# Fitting a minibinder to a helical face of carbonic anhydrase

How does a small protein grip an exposed helix whose surface mixes nonpolar side chains with charged ones? It has to cover the greasy patches without stranding the charges away from water or a partner. That is the problem posed by a site near the N-terminus of a carbonic anhydrase from the fungal group leotiomyceta.

Target sequence: MTHGNPDVFDLALAQNKSWAYRTAAEDPNLFPSLASGQKPEILWIGCADSRIPETTVLGLKPGDIFVHRNIANILHPGDVNAQSVIEYAVVYLQVKHVVICGHTSCGGVNAALGNKKLGVIDTWLHPLRSLRMQHNKDLRDLSQPEAALKLVELNVRKGVQVLKENPAIIDAVRERGLQLHGIVYQVANGELKELDTSDSPEDEADRKAAFQLEP

The starting design, a 65-residue helical minibinder: GMTKKELIRKFFDLADEALKKFFKNKEKMERVEYYMEEFFKNVKAGSSKDVYKEIIDLMEELLNE

Co-folded model of the target and the binder:
């Protein structure tokens, strides 16, 4: 402990010692096993929002899940950060599931439904504003809460579509049955809801024609 | 009586309670951390249940101060 008054960070470090000791005492093989490597079966792509820590809300342990988080769970095909995480999880760790998780009461979605300039945040939110523009007929007559929920779902569906266009994912789906999921976390009650992200056969064929690549 | 697994759970439940209760009391926080370290050393050493119970008693005494 430091000299002087402890703050929330000092408490967090003390709680970490308690957790690490308890965890090792209850399962002495856990940390040595993790030190030799990781074998997660799920890649999670979610929002940085403090209310949605995936490991907590899924009841998981260290090693169970591979994770990427960003503001508003936006997945852009040109984002090297997110795409590097996807490549590592899908090609090298060979996860069995990839999940895009959006959430209700999303600050980024709410900002994208407004027109206030936000500076560099506008560059990050650009895909959300593009979705708003593309779906204007569906959104313009909705109440703000209804429009926000719809845009949350559109963003998750867009993320799943970006995954389906990724050549490594196309290969993994074909060769080993990798599964993709779009879900929404409901902040008000802590529950997850899975969206139907299935495609028509025509859309699937068109996507494979454009995105299935050769060595 | 209690198994070693049950005593481990009991000790760390008490430790977590003490951390939250004594968060802003430097002297008591140092004692909580000391008991946690001593308890874990004894778990690694394979010490008897009686040793676990002794350290549990010390933590319970601290919580009642």
């Amino acid at each position: 402990m430091t000299h002087g008054n402890p703050d929330v960070f000092d408490l967090a470090l003390a709680q970490n010692k308690s957790w690490a000791y308890r965890t090792a005492a209850e399962d002495p093989n856990l940390f040595p096993s993790l030190a030799s490597g990781q074998k997660p079966e799920i890649l999670w792509i979610g929002c940085a929002d403090s209310r949605i820590p995936e490991t907590t809300v899924l009841g998981l342990k260290p090693g169970d899940i591979f994770v990427h988080r960003n503001i508003a769970n936006i997945l852009h095909p040109g984002d090297v950060n997110a795409q590097s995480v996807i490549e590592y999880a899908v090609v090298y760790l060979q996860v069995k599931h990839v999940v895009i998780c959006g959430h209700t009461s999303c600050g980024g979605v709410n900002a994208a439904l407004g027109n206030k300039k936000l500076g560099v945040i506008d560059t990050w939110l650009h895909p959300l504003r593009s979705l708003r523009m593309q779906h204007n007929k569906d959104l313009r007559d909705l109440s703000q809460p209804e429009a926000a929920l719809k845009l949350v779902e559109l963003n998750v569906r867009k993320g799943v579509q970006v995954l389906k266009e990724n050549p490594a994912i196309i290969d993994a789906v074909r060769e080993r049955g990798l599964q993709l999921h779009g879900i929404v976390y409901q902040v008000a009650n802590g529950e997850l809801k899975e969206l139907d992200t299935s495609d028509s056969p025509e859309d699937e064929a068109d996507r494979k024609a454009a995105f299935q690549l050769e060595p | 009586g209690m198994t070693k697994k049950e005593l481990i759970r009991k000790f760390f439940d008490l430790a977590d309670e003490a951390l939250k209760k004594f968060f802003k009391n430097k002297e008591k926080m140092e004692r909580v951390e000391y008991y946690m370290e001593e308890f874990f050393k004894n778990v690694k050493a394979g010490s008897s249940k009686d040793v676990y119970k002794e350290i549990i008693d010390l933590m319970e005494e601290l919580l009642n101060e």

Every structure and outcome here is computed rather than measured, so experiments might disagree.

At the outset, the binder's first helix lays I8, F12 and L19 along the target, while its D13 and D16 form salt bridges with target R22. Binder F23 reaches in from a loop, and M36, F40 and V43 from the second helix. Each step makes substitutions in the template, meaning the best design so far, and is judged against it.

## The first helix and the loop beyond it

Step 1 is L19→R + K20→M, both in the first helix. Binder L19 rests on target A14 and Q15, while K20 only grazes Q15. Should we expect the pair to boost binding?

Result: No, expect a steep decline, so the template stays. The variant cannot be placed on the target with confidence, which leaves no new contacts to inspect. Putting a charge where leucine lies against the target is a plausible cause, but the two substitutions are not separated.

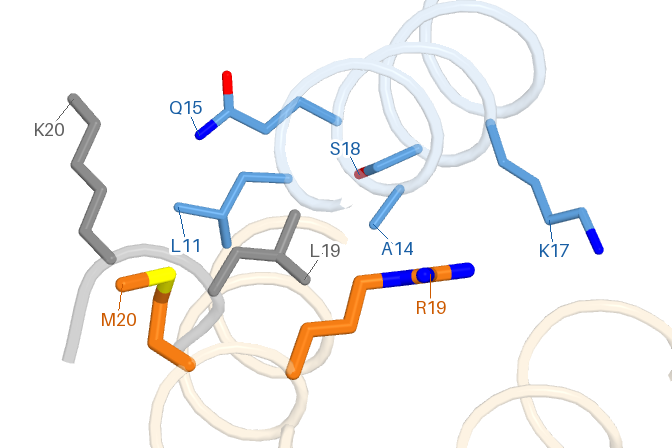
L19→R + K20→M, with the old side chains in gray, the new ones in orange, and target L11, A14, Q15, K17 and S18 in blue. Only one of the repeated predictions is pictured each time, with dashes for its possible hydrogen bonds; the description keeps to bonds found in a majority of the models.

Step 2 is K20→P alone, replacing the lysine that skims target Q15. What is the predicted consequence for binding?

Result: Improvement, and P20 enters the template. The proline sits against target L11. Although proline often disturbs a helix, a compact nonpolar side chain may suit this spot near the helix's end better than a long, charged one.

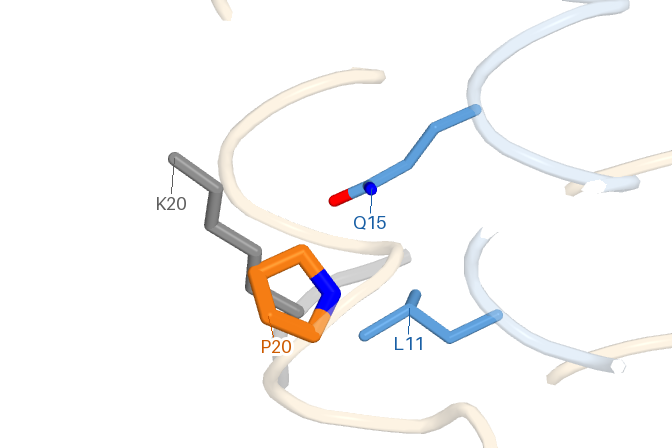
K20→P, shown with target L11 and Q15.

Step 3, F23→Y + F40→Y, adds a hydroxyl to each of two binder rings. F23 in the loop touches target P6, D7 and L11, and F40 in the second helix covers target Y21, A24 and A25. Would you class the variant as affinity-enhancing, affinity-reducing or neutral?

Result: Affinity-enhancing, by prediction, and both tyrosines are carried forward. Each touches the same residues as before, so the contacts do not explain the gain. Hydroxyls may suit partly exposed positions, but neither substitution can be credited alone.

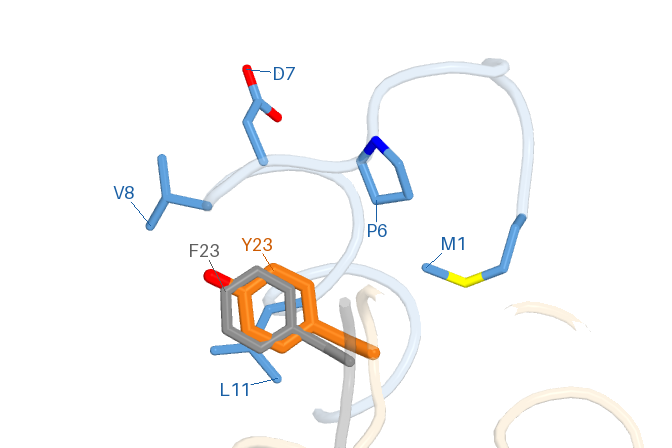
F23→Y, shown with target M1, P6, D7, V8 and L11.

## The second helix and the rim of the interface

Step 4 is M29→F, early in the second helix, where the methionine just brushes target A14. Can this be regarded as beneficial for engaging the target?

Result: Yes, it is predicted to be beneficial, and F29 joins the template. The ring lies against target P6, D10, L11 and A14, probably covering a largely nonpolar patch that methionine leaves open. The neighbours shift too. Binder K26 takes over from Y23 on target P6, binder M36 trades target Y21 for K17, and binder E37 forms a salt bridge with that same lysine.

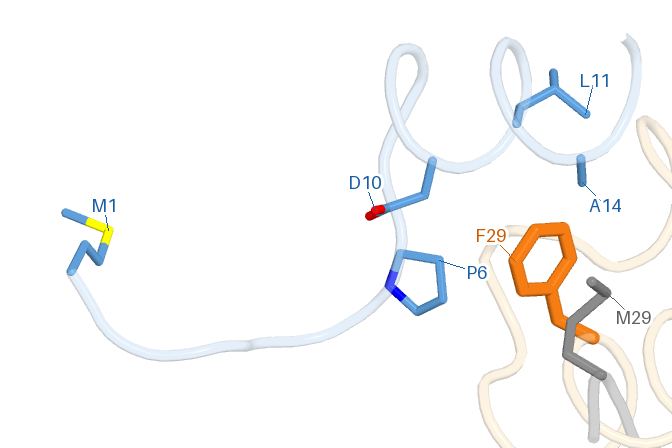
M29→F, shown with target M1, P6, D10, L11 and A14.

Step 5 is R9→S + P20→V, both in the first helix. Binder R9 makes only glancing contact with target R22 and E26, while P20 rests on target L11. Would this pair tend to improve binding or spoil it?

Result: In the prediction it seems to do neither, and the template is unchanged. S9 grazes target R22, and V20 grazes target L11 and Q15. Unless the two effects cancel, proline's closer fit to L11 is dispensable, and another small nonpolar residue can serve.

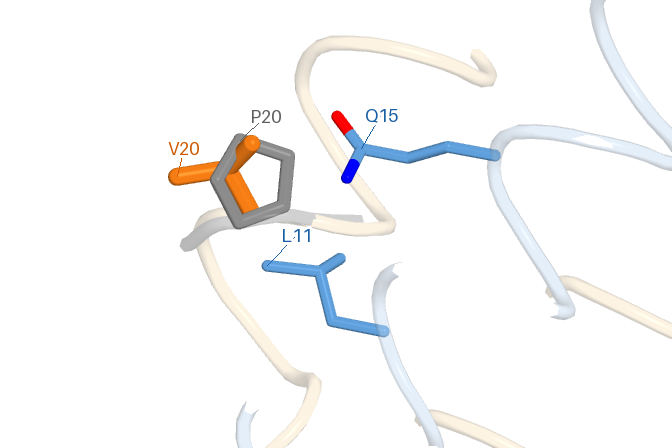
P20→V, shown with target L11 and Q15.

Step 6, F29→N, puts a small polar amide in place of the ring that spans target P6, D10, L11 and A14. Is the effect on affinity positive, negative or null?

Result: The computed effect is strongly negative, so F29 stays. N29 makes no lasting contact with the target. Binder Y23 replaces K26 on target P6, binder M36 swings from target K17 back to Y21, and binder E33 replaces E37 in the salt bridge to K17. These adjustments apparently cannot make up for uncovering the patch.

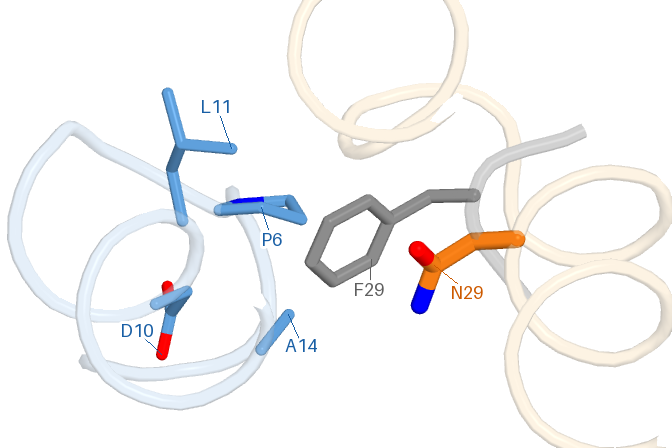
F29→N, shown with target P6, D10, L11 and A14.

Step 7, R9→E, reverses the charge of a first-helix residue lying at the fringe of target R22 and E26. Should we expect a boost in binding?

Result: No, expect about the same binding, and the template keeps R9. An acid near target R22 sounds attractive, but E9 only skims it and forms no salt bridge. Water probably screens a charge this far out on the rim.

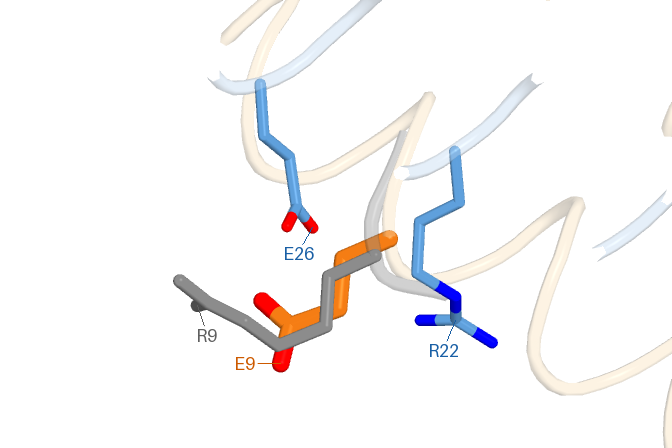
R9→E, shown with target R22 and E26.

Step 8 is K24→Y, in the binder's loop, where the lysine lightly touches target P6. Which verdict describes the predicted consequence for binding?

Result: Decline, and K24 is retained. The tyrosine touches P6 just as lightly, so the larger ring gains no packing. The contacts leave the loss itself unexplained.

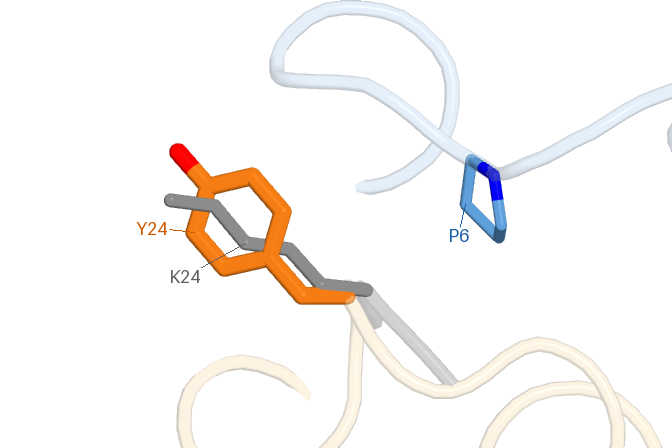
K24→Y, shown with target P6.

## Around target R22 and along the first helix

Step 9 is F12→A. From the first helix, binder F12 lies across target S18, Y21 and R22 and also makes a backbone hydrogen bond with R22. Is this variant affinity-enhancing, affinity-reducing or neutral?

Result: Affinity-reducing, by a wide predicted margin, and the template holds. A12 still touches target R22, but the hydrogen bond and the packing against S18 and Y21 are gone. Binder Y40 moves from target A24 toward R22, and binder R9 comes close to that arginine's like charge. The ring seems both to fill space and to hold the helices in position on the target.

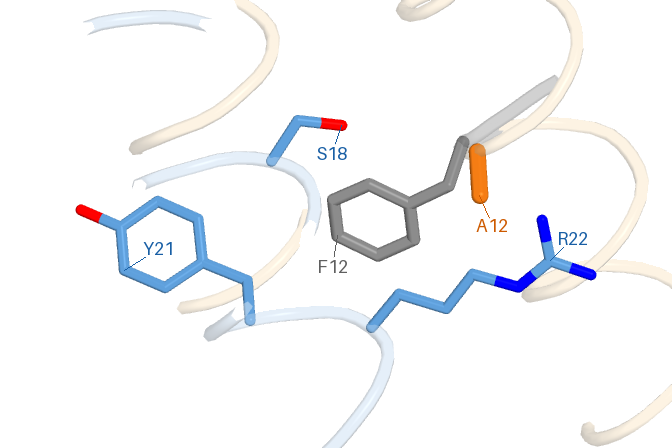
F12→A, shown with target S18, Y21 and R22.

Step 10 is K5→E + R9→S + F22→H + N25→D, with the first three in the binder's first helix and the fourth in its loop. R9 brushes target R22 and E26, and the others have no persistent target contact. Can this set be regarded as beneficial for engagement?

Result: Yes, a benefit is predicted, and all four pass into the template. S9 only grazes target R22, and E5, H22 and D25 make no firm contact, so the contacts offer no explanation. The binder does become more negative, which might suit a site bearing K17 and R22, though the charge reversal in step 7 brings no gain by itself. No single substitution can claim the credit.

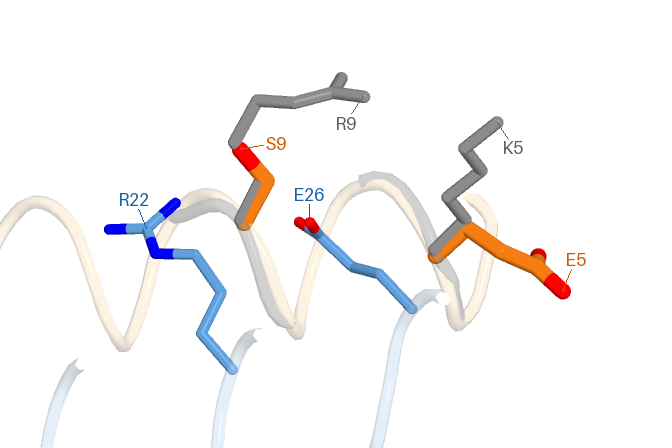
R9→S + K5→E, shown with target R22 and E26.

Step 11, F12→K, puts a long, flexible, charged side chain where the ring meets target S18, Y21 and R22. Would you say it tends to improve binding or to spoil it?

Result: It is predicted to spoil it badly, so F12 remains. No reliable bound arrangement emerges. Lysine lacks the flat ring and would bring a positive charge next to target R22. Together with the alanine variant, this suggests that the position needs a broad nonpolar surface.

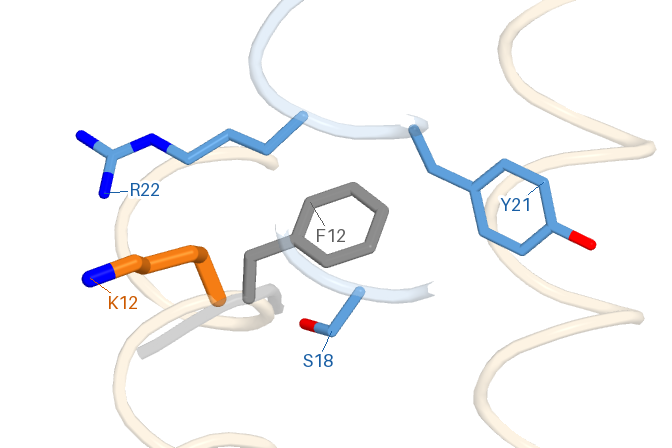
F12→K, shown with target S18, Y21 and R22.

## The patch by target L11 and the binder's outer surface

Step 12, F29→Y, adds a hydroxyl to the second-helix ring that sits on target P6, D10, L11 and A14. Is the effect on affinity positive, negative or null?

Result: Sharply negative in the model, and the template keeps F29. Y29 holds on only to target A14. Binder K26 leaves target P6 and binder E33 loses a contact with A14, although binder M36 and Y40 regain target Y21 and A25, respectively. The hydroxyl probably finds too little room or no polar partner, pushing the ring off its patch.

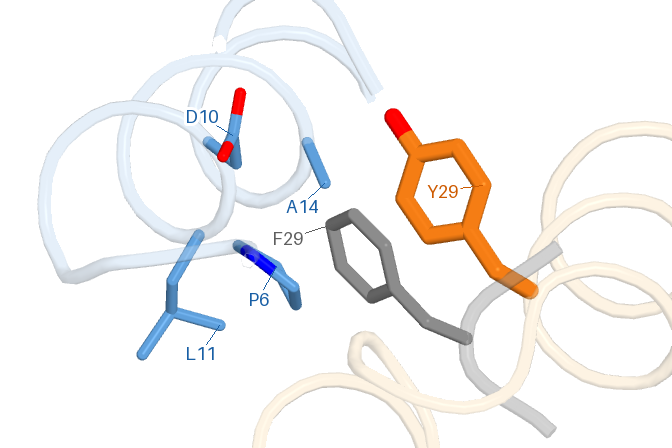
F29→Y, shown with target P6, D10, L11 and A14.

Step 13, E65→Q, removes the side-chain charge from the binder's C-terminal residue, which has no stable contact with the target. Should we expect stronger binding?

Result: No, expect essentially no change, and E65 stays. The glutamine does not engage the target either, and is presumably too distant to matter.

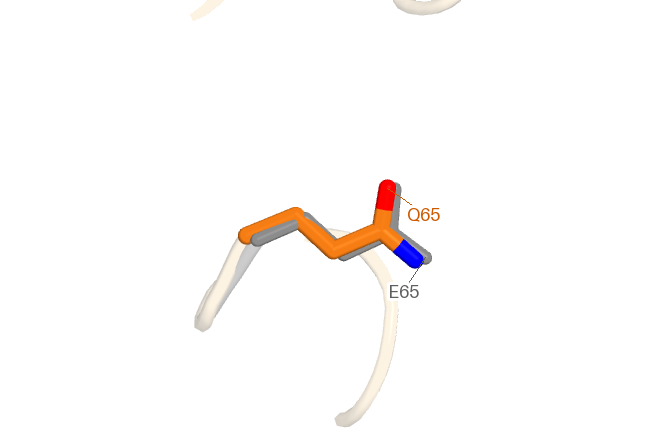
E65→Q, with no target residue near enough to be drawn.

Step 14 is V51→T, in the third helix, where the valine lies clear of the target. What verdict sums up the predicted change in binding?

Result: None, and V51 is kept. Threonine also stays clear of the target, and its similar branched shape probably leaves the fold much as it is.

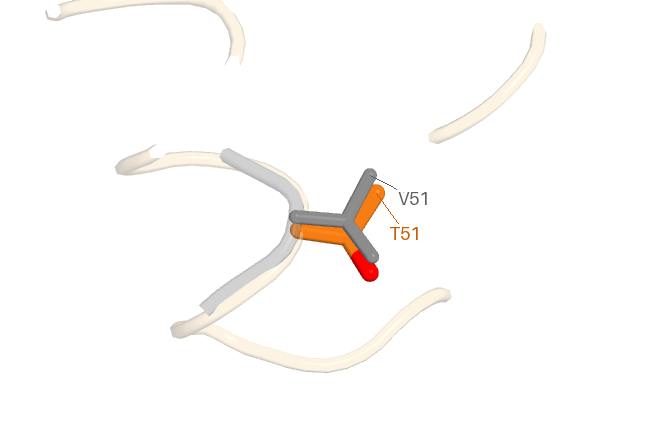
V51→T, with no target residue close enough to appear.

Step 15 is Y23→L + F29→Y. Binder Y23 in the loop rests on target D7 and L11, beside F29 on target P6, D10, L11 and A14. Can the combination be regarded as beneficial?

Result: No, it is predicted to be highly detrimental, and neither substitution is kept. L23 reaches target P6, D10 and L11, while Y29 again touches only A14. Binder M36 gains target Y21, and binder Y40 and V43 gain target A25, but binder F12, L19 and K26 lose target S18, Q15 and P6, respectively. Since F29→Y alone also fares far worse, it is the likely cause, and leucine next door does not rescue it.

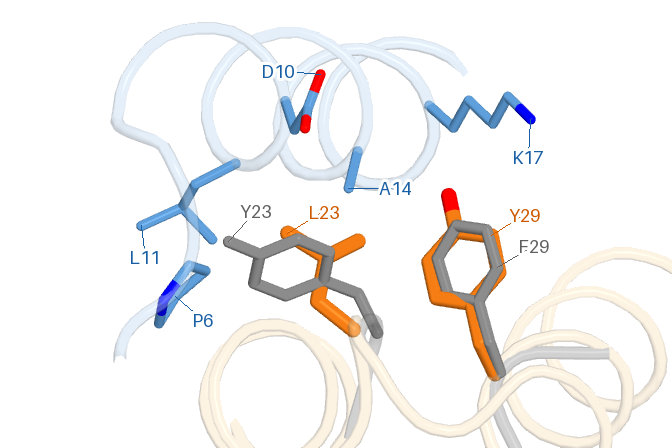
Y23→L + F29→Y, with the old binder laid onto the new pose, shown with target P6, D10, L11, A14 and K17.

## The whole interface

The best design overall is the template from step 10: GMTKEELISKFFDLADEALPKHYKDKEKFERVEYYMEEFYKNVKAGSSKDVYKEIIDLMEELLNE

It carries K5→E + R9→S + K20→P + F22→H + F23→Y + N25→D + M29→F + F40→Y. It is predicted to be far better than the starting design, and its interface is modelled with confidence.

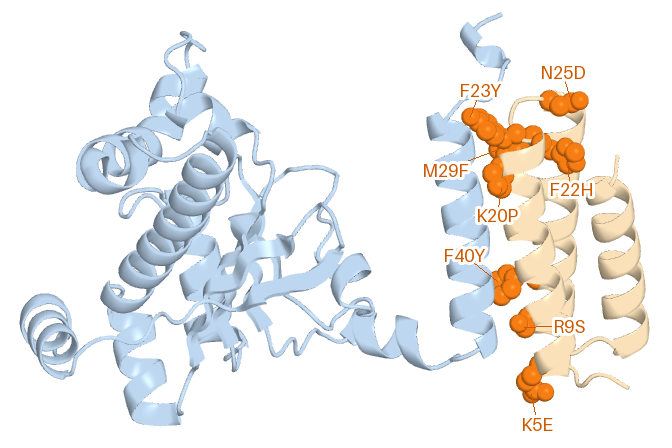
The whole final complex, with the target in pale blue, the binder in pale orange, and side chains that differ from the start as orange spheres.

What, then, does this target want? The predictions favor two phenylalanine anchors on the binder: F12 against target S18, Y21 and R22, and F29 against target P6, D10, L11 and A14. They also favor a compact nonpolar residue at binder position 20, and tyrosines at 23 and 40, taken as a pair.

Around the anchors, the favored design keeps nonpolar I8 on target A25, L19 on target A14 and Q15, and M36 on target K17 and S18. Its acids answer the target's bases, with D13 and D16 pairing with R22 and E37 with K17, and D16 also hydrogen bonds to target S18. None of these supporting residues is tested alone.

The predictions argue against shrinking or charging F12, against making F29 polar by even one hydroxyl, against tyrosine at 24, and against arginine at 19 together with methionine at 20. They are largely indifferent to the single substitutions tried at binder positions 9, 51 and 65.